A glutamate near the end of a helix, with a histidine beside it and two asparagines on the preceding turns, marks the site explored here on a DUF503 domain-containing protein from unclassified Armatimonadota. The binder is an antibody Fv, numbered sequentially along each chain. All structures and binding changes are a model's predictions, not experimental observations.

Target: MVIGLCTVELHLLESFSLKDKRRVLQSLMMRIRNRYNVSVTEVDHQNDWTRATVGIACVCTTSRLATQTLNHIINLIEHEPRVMIEDCSVEML

Starting Fv: VH: QVQLQQSGPEVVKPGASVKMSCKASGYTFNFLKSHWVRQKPGQGLDWIGYINYILEDDDYDEKFKGKATLTSDTSTSTAYMELSSLRSEDTAVYYCARRGLRKPGYEYYFYWGQGTLVTVSS VL: DIVMTQSPDSLAVSLGERVTMNCKSSQSAYDEDTGEYNLAWYQQKPGQSPKLLIYWASTRASGVPDRFSGSGSGTDFTLTISSVQAEDVAVYYCQQDNDYLTFGGGTKLEIK

In silico complex, binder last:
């Protein structure tokens, strides 16, 4: 059993309020939850209009399956036009 | 604008190995996946595999397992491919390709390197 | 695995003619996460790397002439050149991006 933990630093493109940011993030995180069996939430910068740190965790049988799941999720985030990935890190537990 | 610069042509003997590089410049921190593609003379495009820079995760088309080895260096935004036990049928142009961003000023799909010609001759 | 089939293998046409070539995928190119088809068309001239023409099935890449258009959905896609020019002599590839890159076998375009 492996826990894949991914931390994604996001820049919100064209965000003009916390309301704008939260709308984008909740939409993005809901799409991730609907597609993948993972835990996903904003873990830092909650009061910044233009930044977010999102944490993603999956429980998998192997490290390869965990990295494949996280790769798909990162690809989904990359396709979201309203955000840009500034940094990303992964840890297997 | 993203540019992919590949290493220069190689001429090698059968049985040798070659390691080529693909360096990205321009907008570099979004290089999550780098793909490699082979094109033999007069033939089509043949996917080799990918590497994810952050995860150092790679996967290969079945016919390239044991032939190609993909690595990366995130600090230099460079992907590497090593081809081993080269034979004359491995003579080809090898391309790297990376996904672009869906953002102003970027093409969303893929950027391609100029190709690295590998010639295997005795 | 996904199989991409292009037809025809080659075409010979006169300058100014309208050309249509097809690409069929064994699996839908639709990406539910983005609402787009992950289907691209490339032009490749001898000695050059592939040049992107169309992405998301129908979106023309920057700098590509208006005579190039893409259409289709699901598993069936079409590249059209409305009025072929001499510089359009090339091989055209379709490509699907899921976890892998999958290419069609190509359609060679020649001028009679």

Each design is built on and compared with the reference, the best design so far. Initially this is the starting Fv, which cannot be placed reliably on the target.

Design 1 introduces VH Asp59Asn/Arg102Lys, removing a negative charge in CDR-H2 and exchanging basic side chains in CDR-H3. Neither original residue has known contacts. Predicted affinity is essentially unchanged, the placement remains uncertain, and the reference stays.

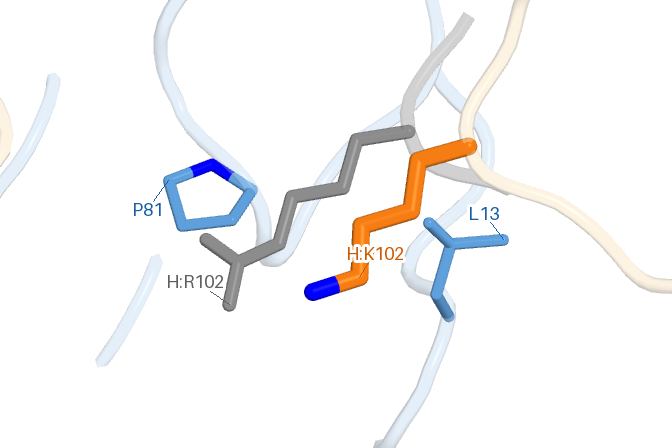
VH Arg102Lys near target Leu13 and Pro81, with the old binder overlaid on the new pose, the old side chain gray, the new one orange and target residues blue. In every panel, a dashed line is a polar contact in that particular model; some don't hold up in repeat predictions, and the text doesn't count them.

Design 2 pairs VH Asn52Arg with VL Thr34Phe, enlarging two small polar residues in CDR-H2 and CDR-L1 whose partners are unknown. The pair is predicted to diminish binding. No dependable pose emerges to show which mutation is responsible.

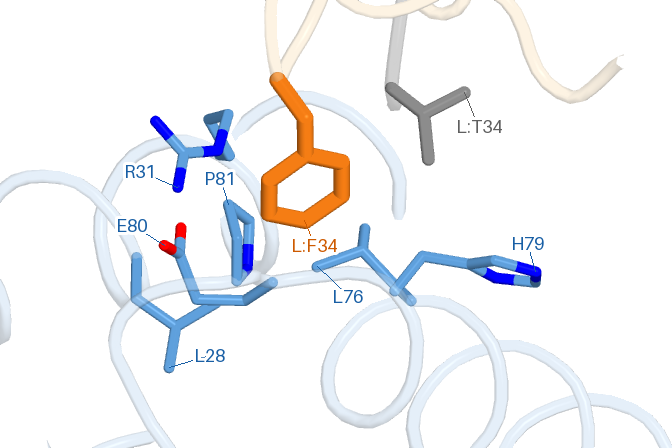
VL Thr34Phe with target residues including Arg31, His79 and Pro81.

In design 3, VH Leu55Arg/Arg99Ile adds a charge to CDR-H2 and removes one from CDR-H3, again at positions without assigned contacts. Predicted affinity falls, and with the orientation unresolved, no structural explanation is available.

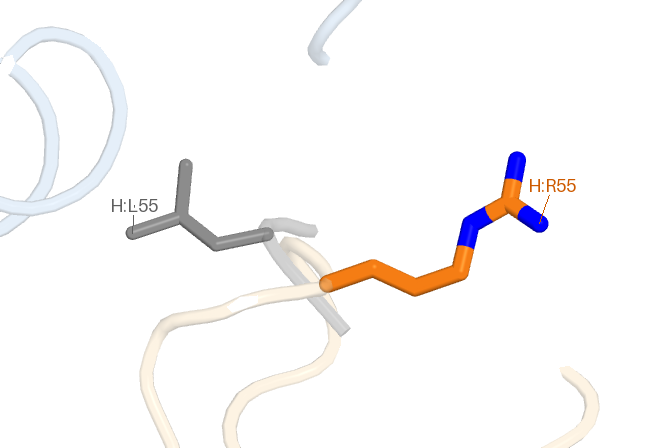
VH Leu55Arg, with the old binder overlaid on the new pose and no target residue near enough to draw.

Design 4 exchanges two tyrosines, in CDR-H1 and CDR-H2, for other rings through VH Tyr27Trp/Tyr50His. What they touch is unknown. The change is predicted to be damaging, and the Fv still finds no clear position.

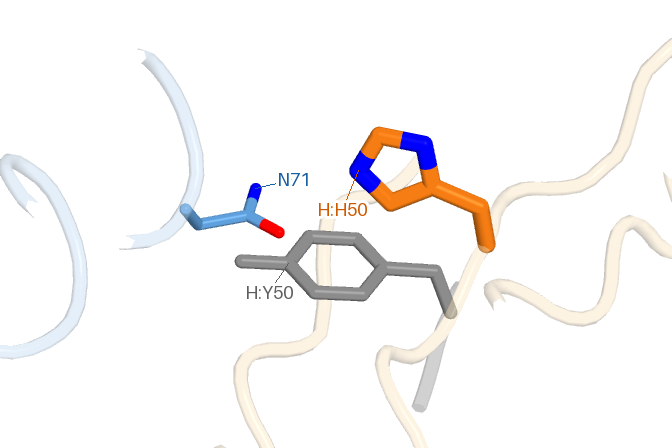
VH Tyr50His beside target Asn71.

Design 5 places two neutral amides in CDR-L1 with VL Asp33Asn/Thr34Asn, replacing residues with no established partners. Predicted affinity decreases. The pose is too uncertain to say why, and the starting Fv remains the reference.

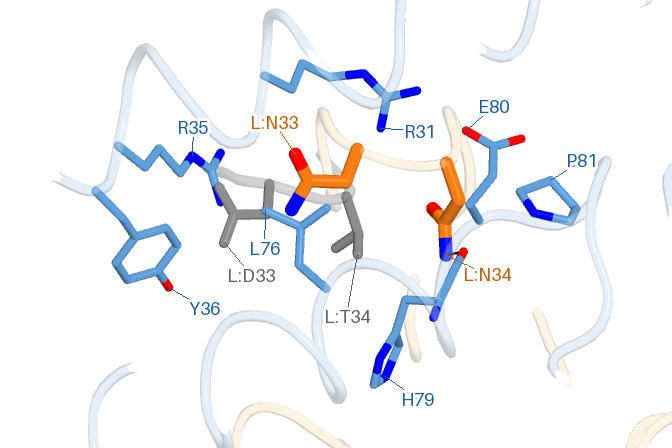
VL Asp33Asn/Thr34Asn with target residues including Arg31, Arg35, His79 and Pro81.

Design 6 carries VH Asn52Arg/Asp57Leu, replacing two short polar CDR-H2 residues that have no defined contacts. This is predicted to boost binding greatly, and it becomes the reference, now with a well-defined pose. VH Arg52 forms a salt bridge with target Glu78, hydrogen-bonds to Asn71 and Asn75, and packs against Asn71 and Ile74. VH Leu57 rests on target Thr67, Gln68 and Asn71.

Arginine can span several helical turns, offering both a nonpolar stem and a charged tip, while leucine covers surface without the cost of burying a carboxylate. Because Asn52Arg also appears in design 2, its value probably depends on the accompanying mutation.

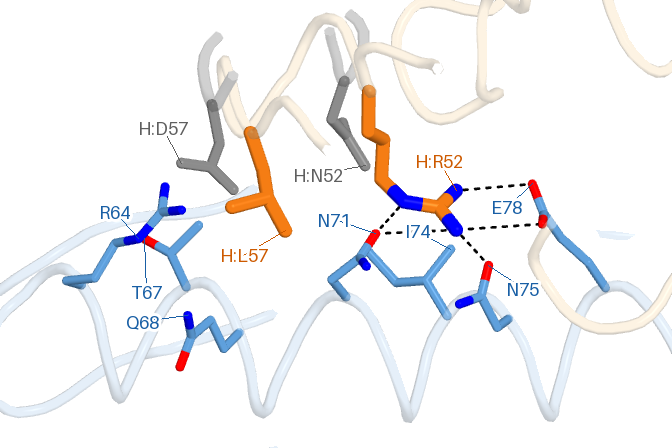
VH Asn52Arg/Asp57Leu with target residues including Thr67, Gln68, Asn71, Asn75 and Glu78.

Design 7 tests VH Leu57Pro/Tyr108His. The leucine lies on target Thr67, Gln68 and Asn71, whereas the CDR-H3 tyrosine only grazes Glu78 and His79. Predicted affinity falls. Neither replacement holds a lasting contact. VH Asp58 and VL Asp99 pick up some packing, but VH Tyr50 loses its hydrogen bond to target Asn71, and VH Arg52 and Ile54 lose part of their packing. Proline may distort CDR-H2 as well as shortening its reach.

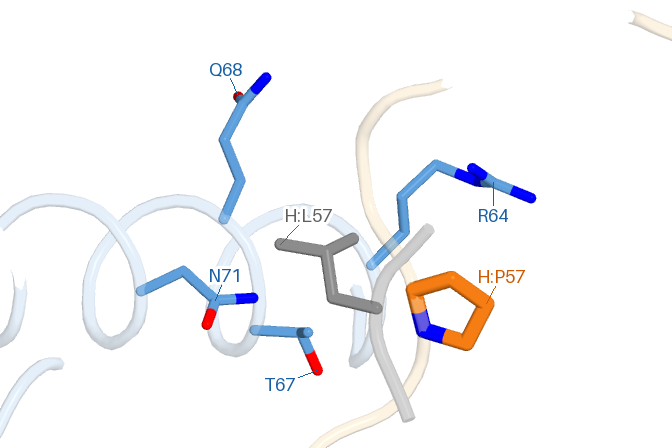
VH Leu57Pro near target Arg64, Thr67, Gln68 and Asn71.

Design 8 makes VH Lys33Arg/Arg52Leu. In the reference, Lys33 of CDR-H1 hydrogen-bonds to target Asn75, and Arg52 engages Asn71, Ile74, Asn75 and Glu78. The combination is predicted to diminish binding. VH Arg33 takes over the Glu78 salt bridge and bonds to the side chain and backbone of Asn71, while VH Leu52 touches only Ile74. Neither bonds to Asn75, suggesting that one arginine cannot cover the work of two basic residues.

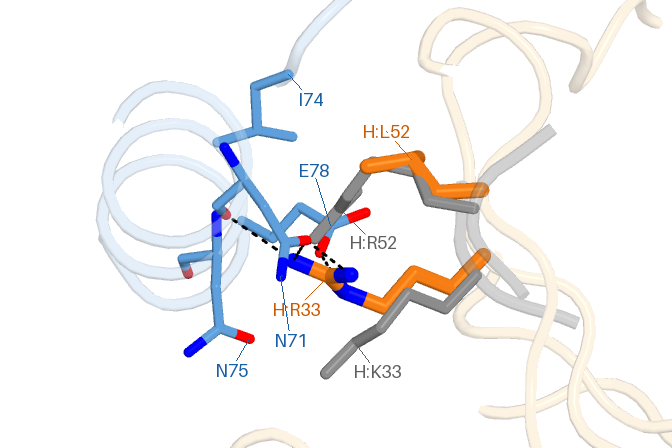
VH Lys33Arg/Arg52Leu with target Asn71, Ile74, Asn75 and Glu78.

Design 9 introduces the beta-branched side chains of VH Phe31Val/Leu55Ile. Phe31, in CDR-H1, lies along the target strand from Ile85 to Cys88, and Leu55 meets target Thr67, Leu70, Asn71 and Val90. Predicted affinity decreases. The valine misses Glu86, the isoleucine misses Leu70, and neighboring VH Ile54 loses target Ser89 and Val90. Size and shape seem to matter here, since both replacements remain hydrophobic.

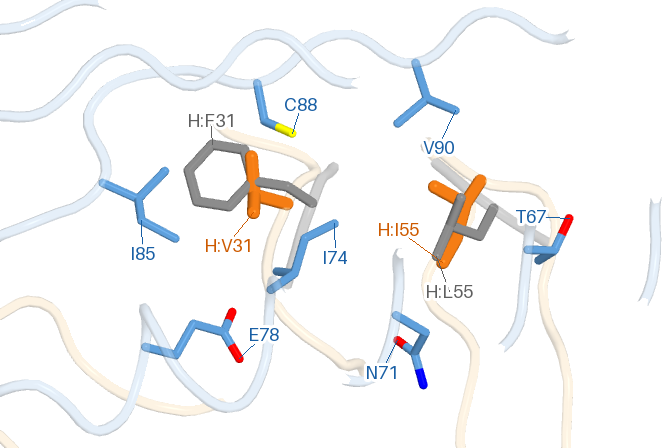
VH Phe31Val/Leu55Ile with target residues including Thr67, Ile85, Cys88 and Val90.

Design 10 alters adjacent CDR-H1 residues with VH Leu32Asn/Lys33His. The leucine packs against target Glu78, and the lysine bonds to Asn75. Predicted affinity falls sharply. Both replacements merely brush the helix, and VL Asp33 and Thr34 lose their packing on target Arg31 and Pro81, although VH Lys103 gains a bond to the Val83 backbone. Histidine lacks lysine's reach and dependable charge, and weaker contact here may shift the whole Fv.

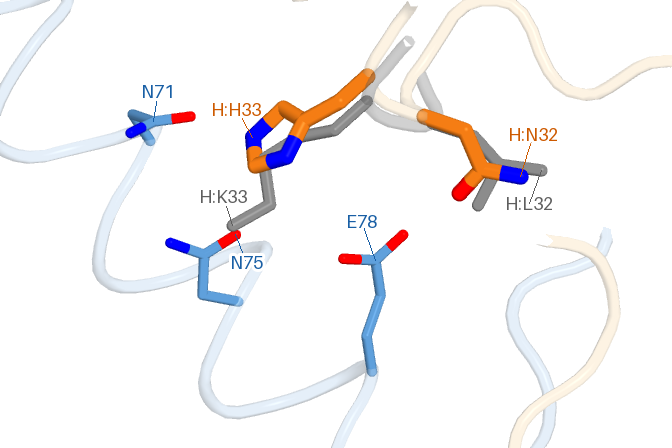
VH Leu32Asn/Lys33His beside target Asn71, Asn75 and Glu78.

Design 11 combines VH Ile54Val/Arg102Ile. Ile54 covers target Cys88, Ser89 and Val90, while Arg102 packs on Leu13 and Pro81 and bonds to the Pro81 backbone. The pair is predicted to be tolerated, without displacing the reference. VH Val54 keeps Cys88 and Val90, and Ile102 has no persistent partner. VH Lys103 may compensate, as it now contacts target Leu13 and bonds to the backbones of Glu78 and Glu80.

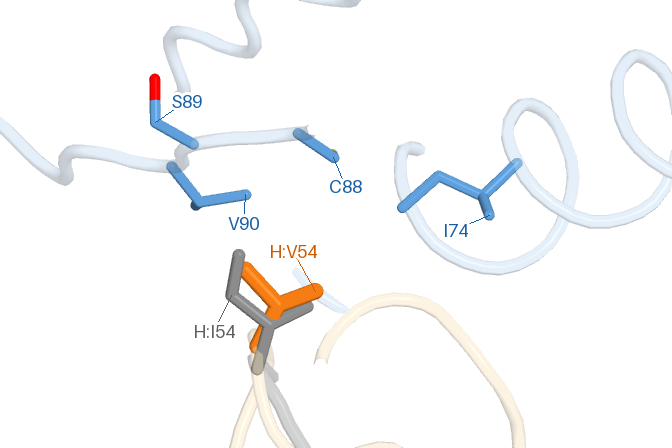
VH Ile54Val with target Ile74, Cys88, Ser89 and Val90.

Design 12 brings in VL Thr34Ile/Asp99Leu. The threonine sits against target His79 and Pro81, and the CDR-L3 aspartate hardly reaches Asn75. These mutations are predicted to be advantageous and enter the reference. VL Ile34 packs on Pro81, while VL Leu99 packs on His72 and Asn75. Better nonpolar coverage is a plausible cause, though the two contributions cannot be separated. Phenylalanine and asparagine at VL position 34 appeared only in poorly placed designs, so they offer no direct comparison.

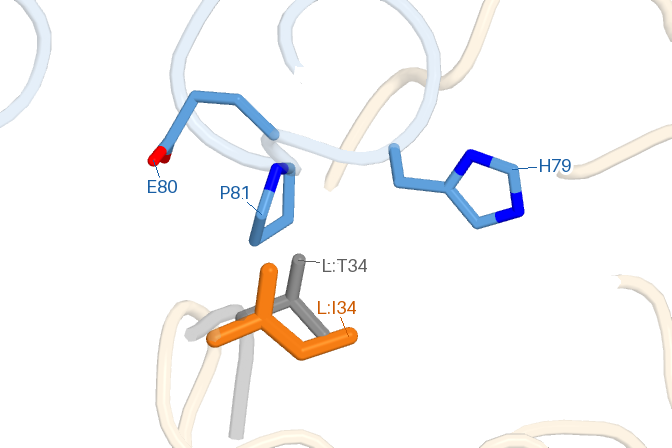
VL Thr34Ile beside target His79, Glu80 and Pro81.

Design 13 makes VH Tyr50Phe/Leu55Asp. Tyr50 hydrogen-bonds to target Asn71, and Leu55 nestles among Thr67, Leu70, Asn71 and Val90. Predicted affinity decreases steeply, and the Fv no longer has a reliable pose. Phenylalanine lacks the bonding hydroxyl, and aspartate would put a charge against a largely nonpolar patch. Either could contribute.

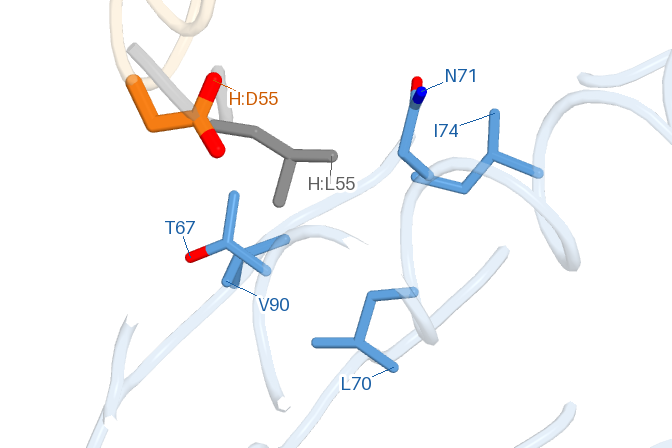
VH Leu55Asp, overlaid on the earlier design's pose, with target Thr67, Leu70, Asn71, Ile74 and Val90.

Design 14 trims two side chains with VH Lys33Ala/Leu57Ala. The lysine bonds to target Asn75, and the leucine covers Thr67, Gln68 and Asn71. The result is predicted to be damaging. VH Ala33 only skims Glu78, and Ala57 retains just Asn71. As with the earlier replacements at these positions, losing the Asn75 bond and the packing along the helix is a likely cost.

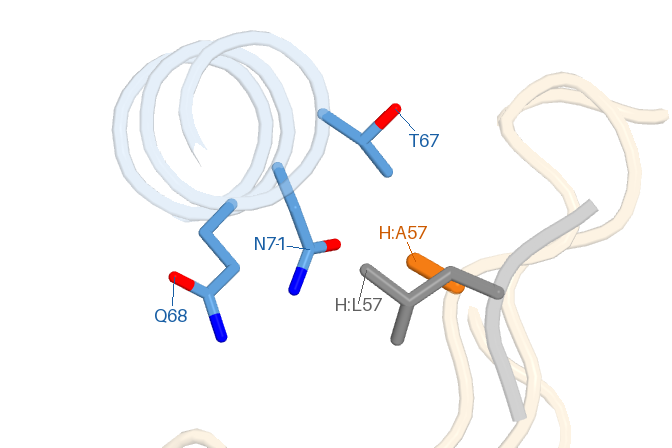
VH Leu57Ala near target Thr67, Gln68 and Asn71.

Design 15 joins VH Leu101Tyr with VL Asn98Asp. The CDR-H3 leucine packs on target Met84, while the CDR-L3 asparagine makes only glancing contact with Asn75 and His79. Predicted affinity rises, and both mutations are carried forward. VH Tyr101 keeps Met84 and adds a hydrogen bond to the Glu78 backbone, and VL Asp98 bonds to Asn75.

Nearby, VH Arg99 also bonds to the Glu78 backbone, VH Leu32 packs on Glu78 and VH Tyr106 reaches target His11, while VH Lys103 leaves Met84. Carbonyls near the end of a helix often lack partners within it, which may make donors useful here, and aspartate is a good acceptor for an asparagine amide.

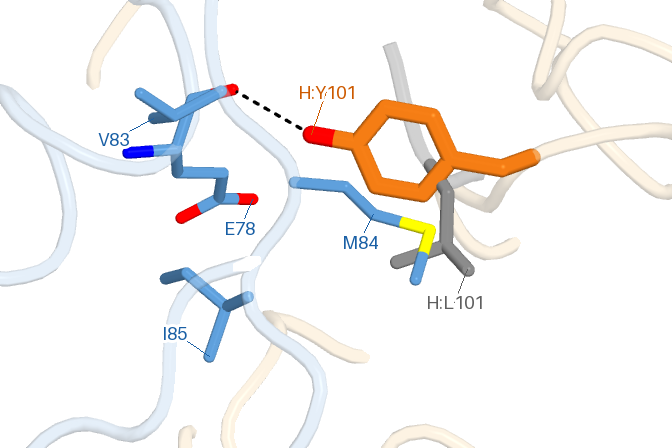
VH Leu101Tyr with target Glu78, Val83, Met84 and Ile85.

Design 16 pairs VH Phe31Tyr with VL Tyr100Ile. The phenylalanine spans target Ile85 to Cys88, and the CDR-L3 tyrosine has no consistent contact. Predicted affinity holds about level, so the reference stays. VH Tyr31 preserves the packing and bonds to the Ile85 backbone, while VL Ile100 also lacks a steady partner. The added bond may only repay the cost of stripping water from the hydroxyl.

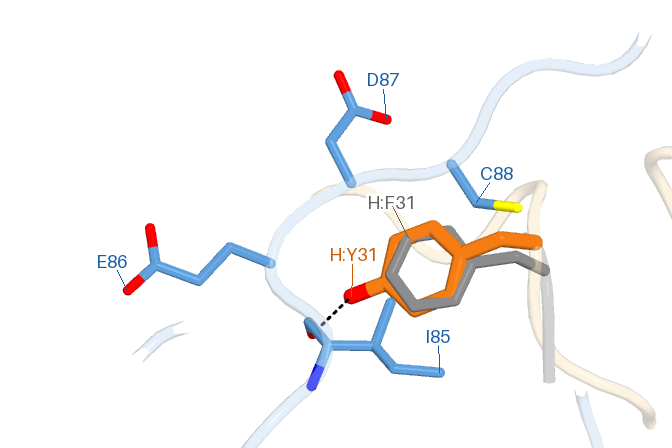
VH Phe31Tyr along target Ile85, Glu86, Asp87 and Cys88.

The best overall is design 15, carrying VH Asn52Arg/Asp57Leu/Leu101Tyr and VL Thr34Ile/Asn98Asp/Asp99Leu. Its interface is confidently modelled, and its predicted affinity is far above that of the starting Fv.

Final Fv: VH: QVQLQQSGPEVVKPGASVKMSCKASGYTFNFLKSHWVRQKPGQGLDWIGYIRYILELDDYDEKFKGKATLTSDTSTSTAYMELSSLRSEDTAVYYCARRGYRKPGYEYYFYWGQGTLVTVSS VL: DIVMTQSPDSLAVSLGERVTMNCKSSQSAYDEDIGEYNLAWYQQKPGQSPKLLIYWASTRASGVPDRFSGSGSGTDFTLTISSVQAEDVAVYYCQQDDLYLTFGGGTKLEIK

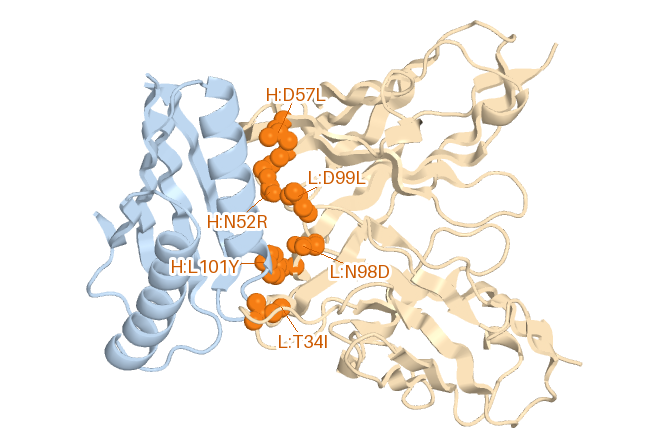
The final complex, with the target pale blue, the binder pale orange and side chains that differ from the start shown as orange spheres.

The predictions favor long donors and a short acceptor facing target Asn71, Asn75 and Glu78: VH Arg52, Lys33 and Tyr50, together with VL Asp98. VH Arg99 and Tyr101 supply donors to the Glu78 backbone. At the edge, VL Asp33 pairs with target Arg35 and contacts Arg31.

Around these polar contacts, the predictions favor fitted nonpolar side chains. VH Leu55 and Leu57 cover the helix around target Thr67, VH Leu32 meets Glu78, and an aromatic ring at VH 31 and isoleucine or valine at VH 54 lie along the target strand. VH Tyr101 and Tyr106 cover target Met84, while VL Ile34 and Leu99 meet Pro81 and Asn75.

VH 102 and VL 100 appear more permissive. Because mutations come in pairs, individual effects remain inferences, but the predictions argue against charge at VH 55, proline or alanine at VH 57, a smaller residue at VH 31, and giving up the polar bonds of VH Lys33, Tyr50 and Arg52.